# Design review: an antibody Fv against a Catenovulum STAS domain

## The starting design and its site

The starting design is an antibody Fv modelled against a STAS domain-containing protein from Catenovulum, possibly just one domain of that protein. All structures and binding outcomes here are in silico predictions, not measurements.

Target sequence: MTQYTRYQLEKIANITKAEEILNDFRELKVLGQNVKLDASQVERIDTSVLQLIVSLKKSLKEQELELEIENANQVVTNAACICGLNKVLSIN

Starting design: VH: EVKLVESGGGLVQPGGSLRLACATSGFTGRIFQISWVRQPPGKALEWLGFILFTKGSPTTEYSASVKGRFTISRDNSQSSLYLQMNTLRAEDSATYYCARIEFLETPAFLYWGQGTLVTVSA VL: DIVMTQSPSSLAVSAGEKVTMNCKSSQSLFDSRRGKNLLAWYQQKPGQSPKLLIYWASDRESGVPDRFTGSGSGTDFALTISSVQAEDLAVYYCKQSLQLTTFGGGTKLEIK

A model of the two together, with the target as the first chain:
Amino acid sequence: MTQYTRYQLEKIANITKAEEILNDFRELKVLGQNVKLDASQVERIDTSVLQLIVSLKKSLKEQELELEIENANQVVTNAACICGLNKVLSIN
Amino acid sequence: EVKLVESGGGLVQPGGSLRLACATSGFTGRIFQISWVRQPPGKALEWLGFILFTKGSPTTEYSASVKGRFTISRDNSQSSLYLQMNTLRAEDSATYYCARIEFLETPAFLYWGQGTLVTVSA
Amino acid sequence: DIVMTQSPSSLAVSAGEKVTMNCKSSQSLFDSRRGKNLLAWYQQKPGQSPKLLIYWASDRESGVPDRFTGSGSGTDFALTISSVQAEDLAVYYCKQSLQLTTFGGGTKLEIK
């Protein structure tokens, strides 16, 4: 639990970036470390990216690793709630 | 195009220090790994350590043979990384390469520099 | 630490012959996260930097001739060259990436 890999979500985290984010998440999956996603800069996010985060969280959990979303702003929190993903992602 | 160029090799006395540089292109904004690998004249390749780039702070790991003596770092411009070698010994004489793993899912050194020669001699 | 042992240390063959060189690891190189053996083969021609040939034990890197075949799993791996060419004169290294990274001692191939 003392080792984490940090990943910065960029300002635009929607379908237009989904392939890039998916490729990054595939690489994070194989590191064997806990992941902290920094959501402080996010201005746009949609269901496609939220589902990628859910999928990564599940894959890490299968390895007994954790995913934590840090600095979730109102954009992220609202999108997660509207999509019904706030509890699975552990954000308010 | 990814390109790696080592520099900073030379002659140094035992107990001395030397800093090697690996100039690289196209490494910002991506997840990948760069390692230092050495090869004494006529001998096998030996992995020394890596720097792992994520979209966060980079991390490093070292082989047992150099841990505590060698340090991998990068400059703030993100155009070069360094191998700081302290307390050098004759057995550290080698050609030093930097090599890049493009995708962690396929952990293999796809790109190599040309190498820089280090000679540790009294 | 994973120890990588290559054999033979050297060999010489005529052009057109088939060669097989071996690589043995002290531990299985199978990685369940990837479903792959994390073993790669490199070719180093005289005076040159190493070049990647094979990754995941058996997958050929783009541009590598199909006469190069990687095989094996777990702890026992092999590189086969089906019809050796003059330009294949090199030292061949295997490398594990399951726990950090370790190279084998190399197999030197000479062409008679």

Numbering is sequential along each chain, and binder residues are marked VH or VL. The Fv straddles the target's first strand and a neighbouring helix. CDR-H2 follows the strand, where VH T54 and G56 hydrogen-bond to the backbone of target R6, while VH K55 reaches over to pair with target D24. VH I31 lies between strand and helix. Further along the helix, VH L52 and L104 meet target L31, and VL R33 and R34 rest against target V30.

## CDR-H3 and CDR-L1 at the end of the helix

The first step is VH L104T in CDR-H3. The leucine lies against target E27 and L31, and its backbone hydrogen-bonds to E27. Predicted binding is far weaker, and the starting design remains the parent sequence. The model cannot place the variant reliably, but a short, polar threonine probably covers target L31 poorly.

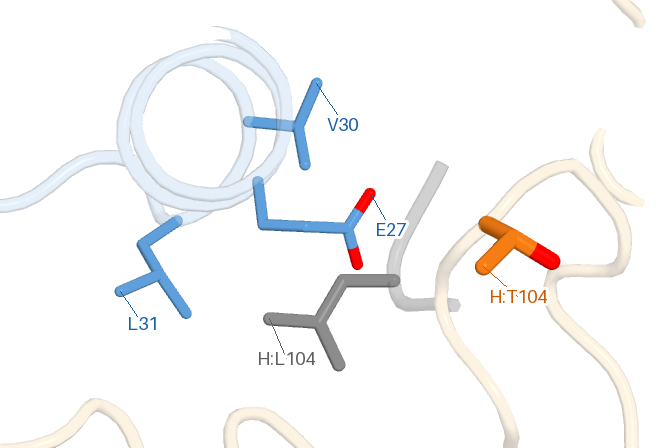
VH L104T is overlaid on the parent pose near target E27, V30 and L31, with the old side chain gray, the new one orange and target residues blue. The close-ups each come from a single predicted structure, whose polar contacts are dashed; the text counts only contacts that most of the models share.

The next step combines VH I31P and L104A with VL R33E and R34G. VH I31 touches target Y7, D24, E27 and L28, and VH L104 covers target E27 and L31. Both VL arginines contact target V30, with VL R33 also bonding to its backbone and reaching target Q63. The result is a large predicted loss, with no dependable pose. Stripping several contacts at once is the likely cause, though no single mutation can be blamed.

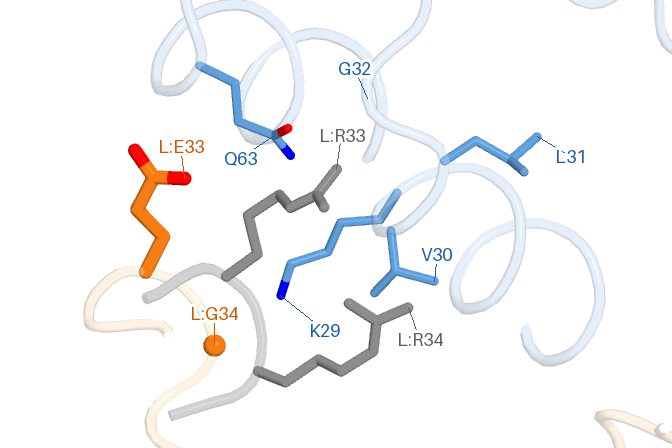
VL R33E and R34G are overlaid on the parent pose beside target K29, V30, L31, G32 and Q63.

VL R34S, made alone, shortens a CDR-L1 residue whose only partner is target V30. It is predicted to be severely damaging, and the complex loses any well-defined arrangement. The arginine's long stem may shield the valine or support the loop in a way serine cannot.

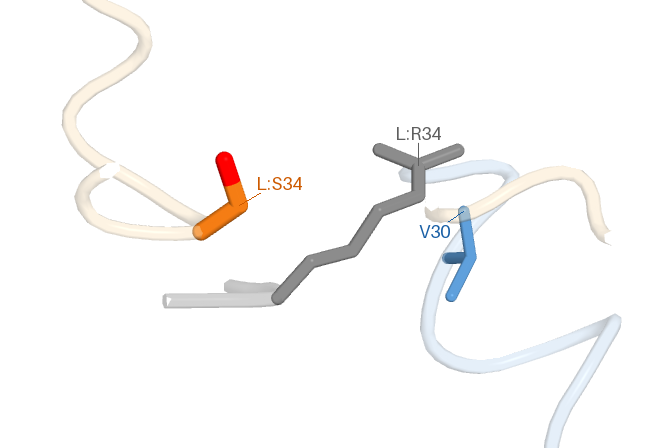
VL R34S is shown beside target V30.

VH L104F puts an aromatic ring where leucine meets target E27 and L31. This variant underperforms in silico, and its placement is uncertain. The loss is milder than with threonine, which suggests that hydrophobicity helps here but that leucine's size and shape also matter.

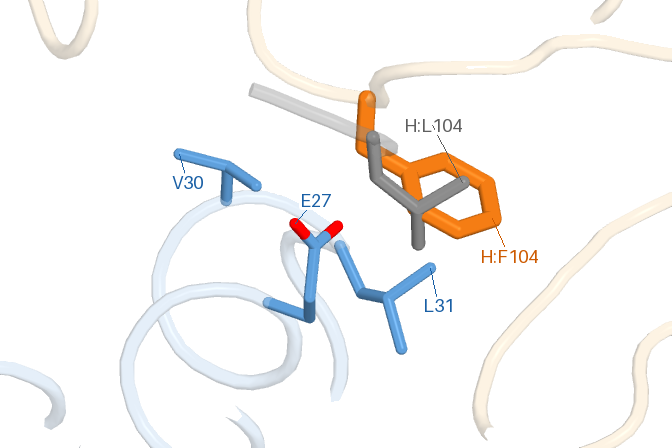
VH L104F is shown with target E27, V30 and L31.

## CDR-H1 and CDR-H2 between strand and helix

VH G29S changes a CDR-H1 glycine that has no consistent contact with the target. Predicted binding is stronger, and the variant becomes the parent sequence. The serine has no lasting partner either, and VH E105 loses its backbone hydrogen bond to target E27. Direct contact does not explain the gain; serine may restrain a flexible loop.

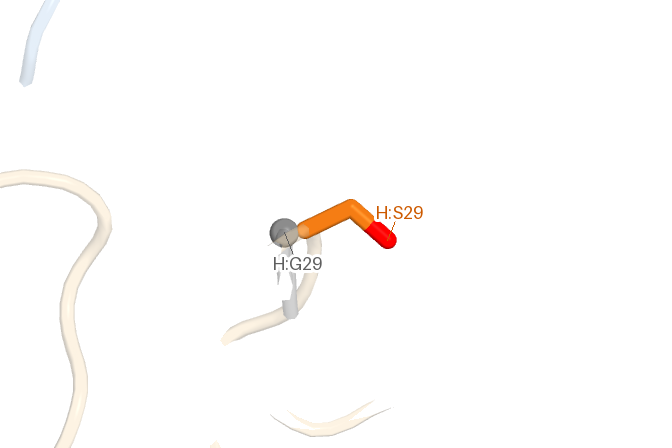
VH G29S is shown with no target residue near enough to draw.

Next come VH I31S, T54S and G56L together with VL R33F. In the parent sequence, VH I31 spans strand and helix, VH T54 hydrogen-bonds to target T5 and R6, and VH G56 pairs with the R6 backbone. VL R33 now lies against target V30, G32 and Q63, hydrogen-bonding to the last. The combination underperforms badly in silico and yields no trustworthy pose. Lost hydrophobic contact or crowding at the strand could contribute, but the effects cannot be separated.

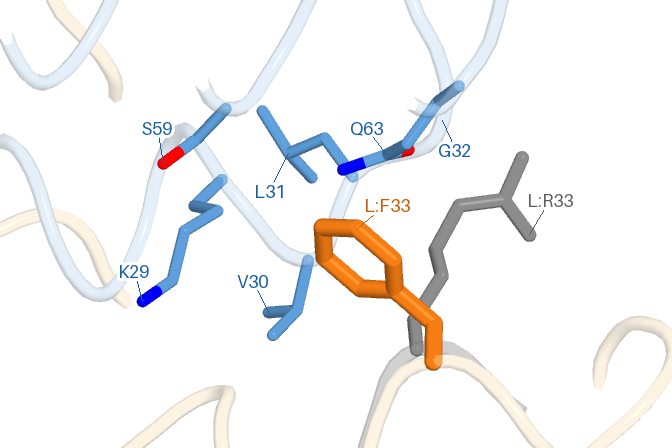
VL R33F is overlaid on the parent pose among target K29, V30, L31, G32, S59 and Q63.

VH K55P replaces a lysine that leans on target Y7, forms salt bridges with E20 and D24, and shares a backbone hydrogen bond with Q8. The step brings a predicted loss. Proline keeps the Y7 and Q8 contacts but cannot pair with the acids, and VH T54 loses its bond to target T5. VH R30 gains salt bridges to target E10 and E20, apparently too little to compensate.

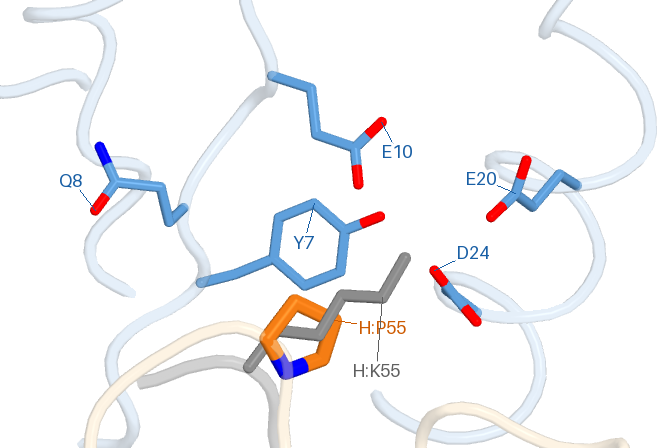
VH K55P is shown with target Y7, Q8, E10, E20 and D24.

## The VL loops

VL D59N removes a negative charge in CDR-L2, at a position with no stable target contact. The mutation is predicted to be tolerated, with no real gain, and is not kept. The asparagine also stays out of the interface, which probably explains the indifference, although VH R30 picks up a salt bridge to target D24.

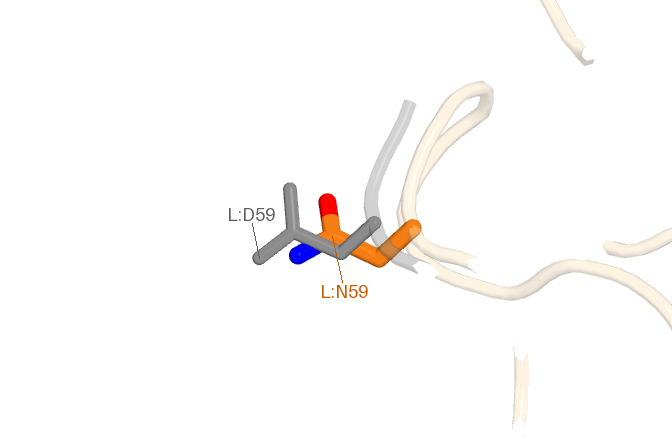
VL D59N is shown without target residues, as none lies close by.

VL R33H exchanges the arginine that touches target V30 and G32 and hydrogen-bonds to Q63. Predicted binding is much weaker, and the model no longer settles on a pose. Histidine is shorter and mostly uncharged, so it may be unable to span the helix end and Q63. This fits the losses in the combinations that put glutamate or phenylalanine here.

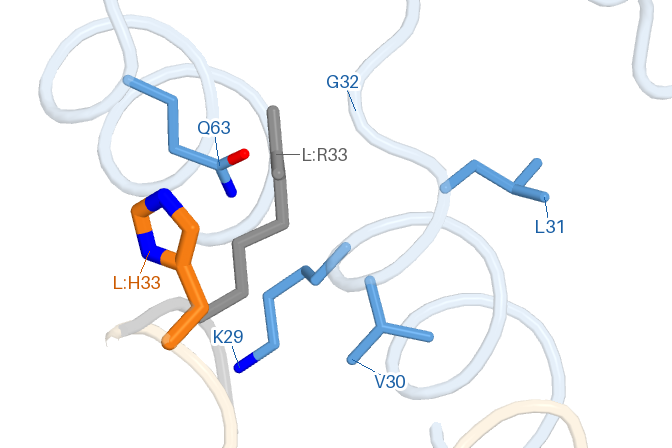
VL R33H is shown near target K29, V30, L31, G32 and Q63.

## CDR-H2 along the strand, and CDR-H3

VH S57Y places a large aromatic side chain in CDR-H2, where serine makes no persistent contact. It is predicted to be damaging. The tyrosine reaches only target R6, while the hydrogen bonds from VH T54 to target T5 and from VH K55 to target Q8 disappear. The loop seems to accommodate the ring at the cost of its hold on the strand.

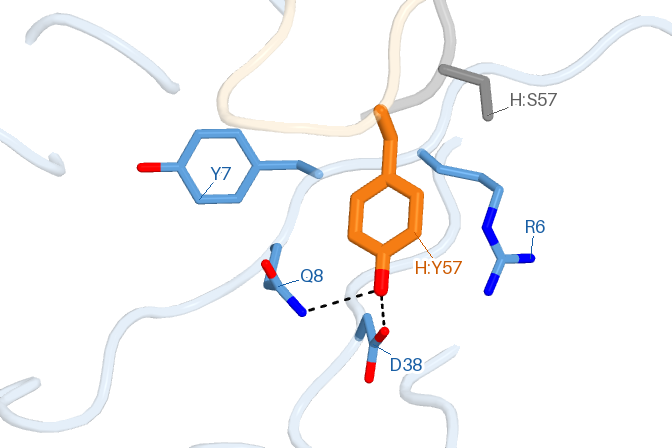
VH S57Y is shown with target R6, Y7, Q8 and D38.

The following step combines VH S57Y with its neighbour VH P58S and with VH I101V and L110A in CDR-H3. None of the original residues steadily touches the target. This variant far outperforms the parent sequence in silico, and all four mutations are carried forward.

The tyrosine now lies across target R6, Y7, Q8 and D38 and hydrogen-bonds to D38. VH R30 gains a hydrogen bond to target Y7, a salt bridge with E10 and contact with D24. Meanwhile VH K55 gives up its salt bridges, and VH T54 its bond to target T5. The other three new residues make no regular contact. Removing the proline plausibly lets the loop seat the ring, but the CDR-H3 mutations may also contribute.

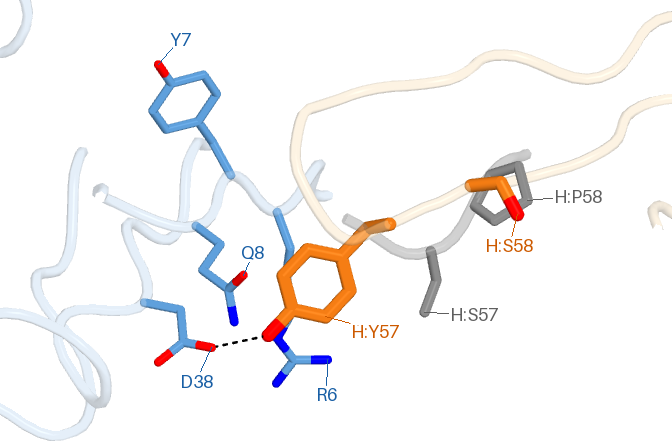
VH S57Y and P58S are shown beside target R6, Y7, Q8 and D38.

VH K55P is then repeated in this background, where the lysine touches target Y7 and E10 and bonds to the Q8 backbone. The mutation is predicted to be advantageous and joins the parent sequence. Proline retains the Y7 contact and the backbone bond, while VH R30 no longer presses against target D24. The likely difference from the earlier attempt is that the lysine has no salt bridges left to lose, so proline can stiffen the loop at little cost.

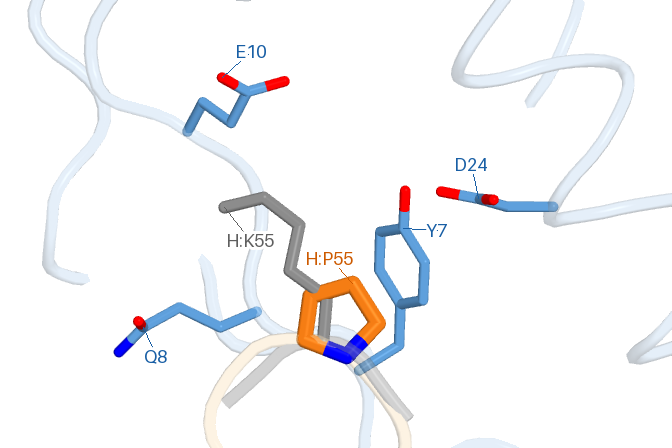
VH K55P is shown with target Y7, Q8, E10 and D24.

VH F103I alters a CDR-H3 residue that only grazes target E27. Predicted binding is essentially unchanged, and phenylalanine stays. Isoleucine makes the same marginal contact, suggesting that the ring adds little to the interface.

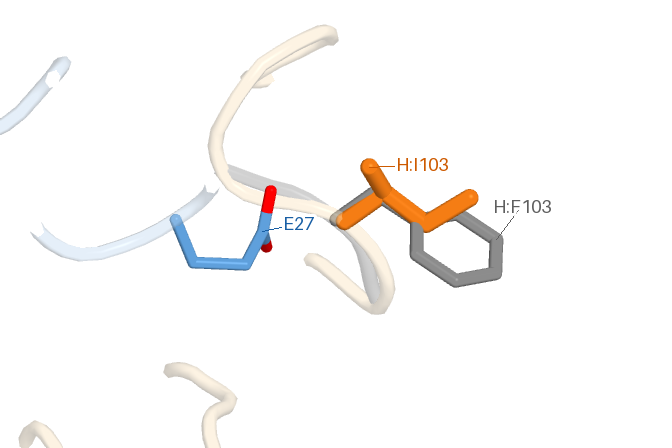
VH F103I is shown next to target E27.

VH Y57S restores the original serine in place of the tyrosine that covers target R6, Y7, Q8 and D38. A large predicted loss follows. Serine touches only R6, presumably being too small to reach the rest. This reversion isolates the tyrosine as a major contributor in the present background.

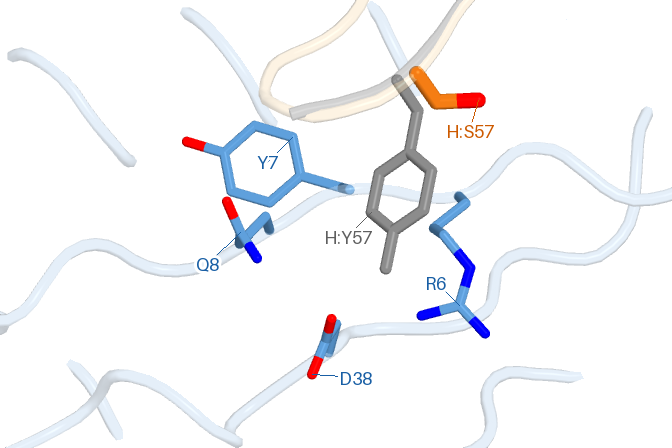
VH Y57S is shown with target R6, Y7, Q8 and D38.

VH Y57F removes only the hydroxyl, the group suited to the hydrogen bond with target D38. The variant performs about equally in silico and is not adopted. Phenylalanine covers the same target residues without that bond, and VH R30 loses a salt bridge to target E20. The ring therefore appears to matter more than the hydroxyl.

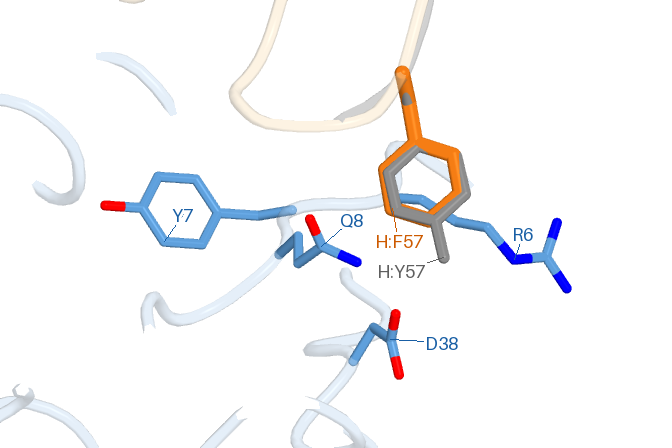
VH Y57F is shown against target R6, Y7, Q8 and D38.

VH Y57R trades the same ring, spread over the strand and target D38, for a flexible, positive side chain. Predicted binding is far weaker. Arginine forms a salt bridge with D38 and still touches R6, but it leaves Y7 and Q8, and VH R30 loses its hydrogen bond to target Y7. A charge pair seems a poor substitute for broad aromatic contact, and target R6 may also repel the new charge.

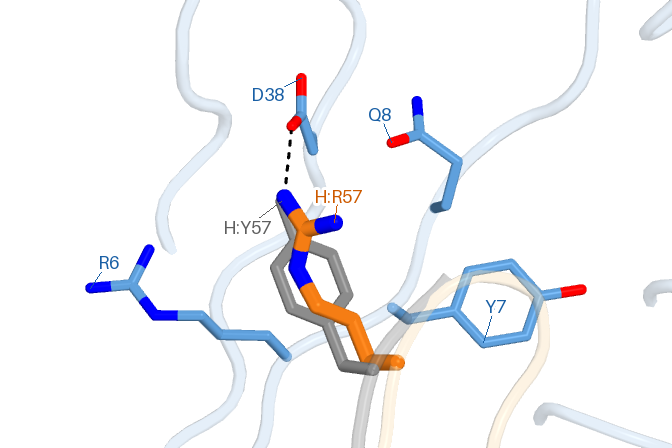
VH Y57R is shown among target R6, Y7, Q8 and D38.

## The whole interface

The best design carries VH G29S, K55P, S57Y, P58S, I101V and L110A, with VL unchanged. Its predicted binding is far stronger than that of the starting design, and its interface is modelled with confidence.

Final design: VH: EVKLVESGGGLVQPGGSLRLACATSGFTSRIFQISWVRQPPGKALEWLGFILFTPGYSTTEYSASVKGRFTISRDNSQSSLYLQMNTLRAEDSATYYCARVEFLETPAFAYWGQGTLVTVSA VL: DIVMTQSPSSLAVSAGEKVTMNCKSSQSLFDSRRGKNLLAWYQQKPGQSPKLLIYWASDRESGVPDRFTGSGSGTDFALTISSVQAEDLAVYYCKQSLQLTTFGGGTKLEIK

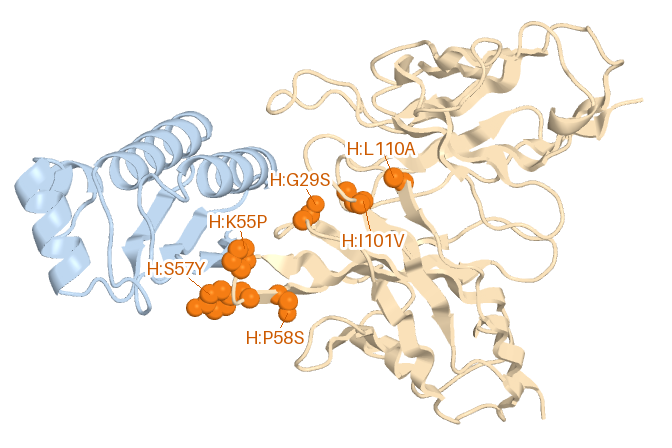
The final complex is shown with the target pale blue, the binder pale orange and side chains that differ from the start as orange spheres.

Along the target's first strand, the predictions favor tyrosine or phenylalanine at VH 57, covering target R6, Y7, Q8 and D38, with VH T54 and P55 bonding to the strand's backbone. The ring's benefit appears only in designs that also carry VH P58S, I101V and L110A. Proline at VH 55 is likewise favored only in that background, where lysine no longer forms salt bridges.

Between strand and helix, the modelled interface uses positive VH R30 against target E10, E20 and D24, and hydrophobic VH I31 against target Y7 and L28, though neither is tested alone. At the helix end, the predictions favor leucine at VH 104, joining VH L52 on target L31, and arginines at VL 33 and 34 around target V30. VH 103 and VL 59 each tolerate a conservative change.

The predictions argue against shortening either VL arginine, replacing VH L104 with a small polar or bulky aromatic residue, and giving up a well-seated ring at VH 57, even for a salt bridge.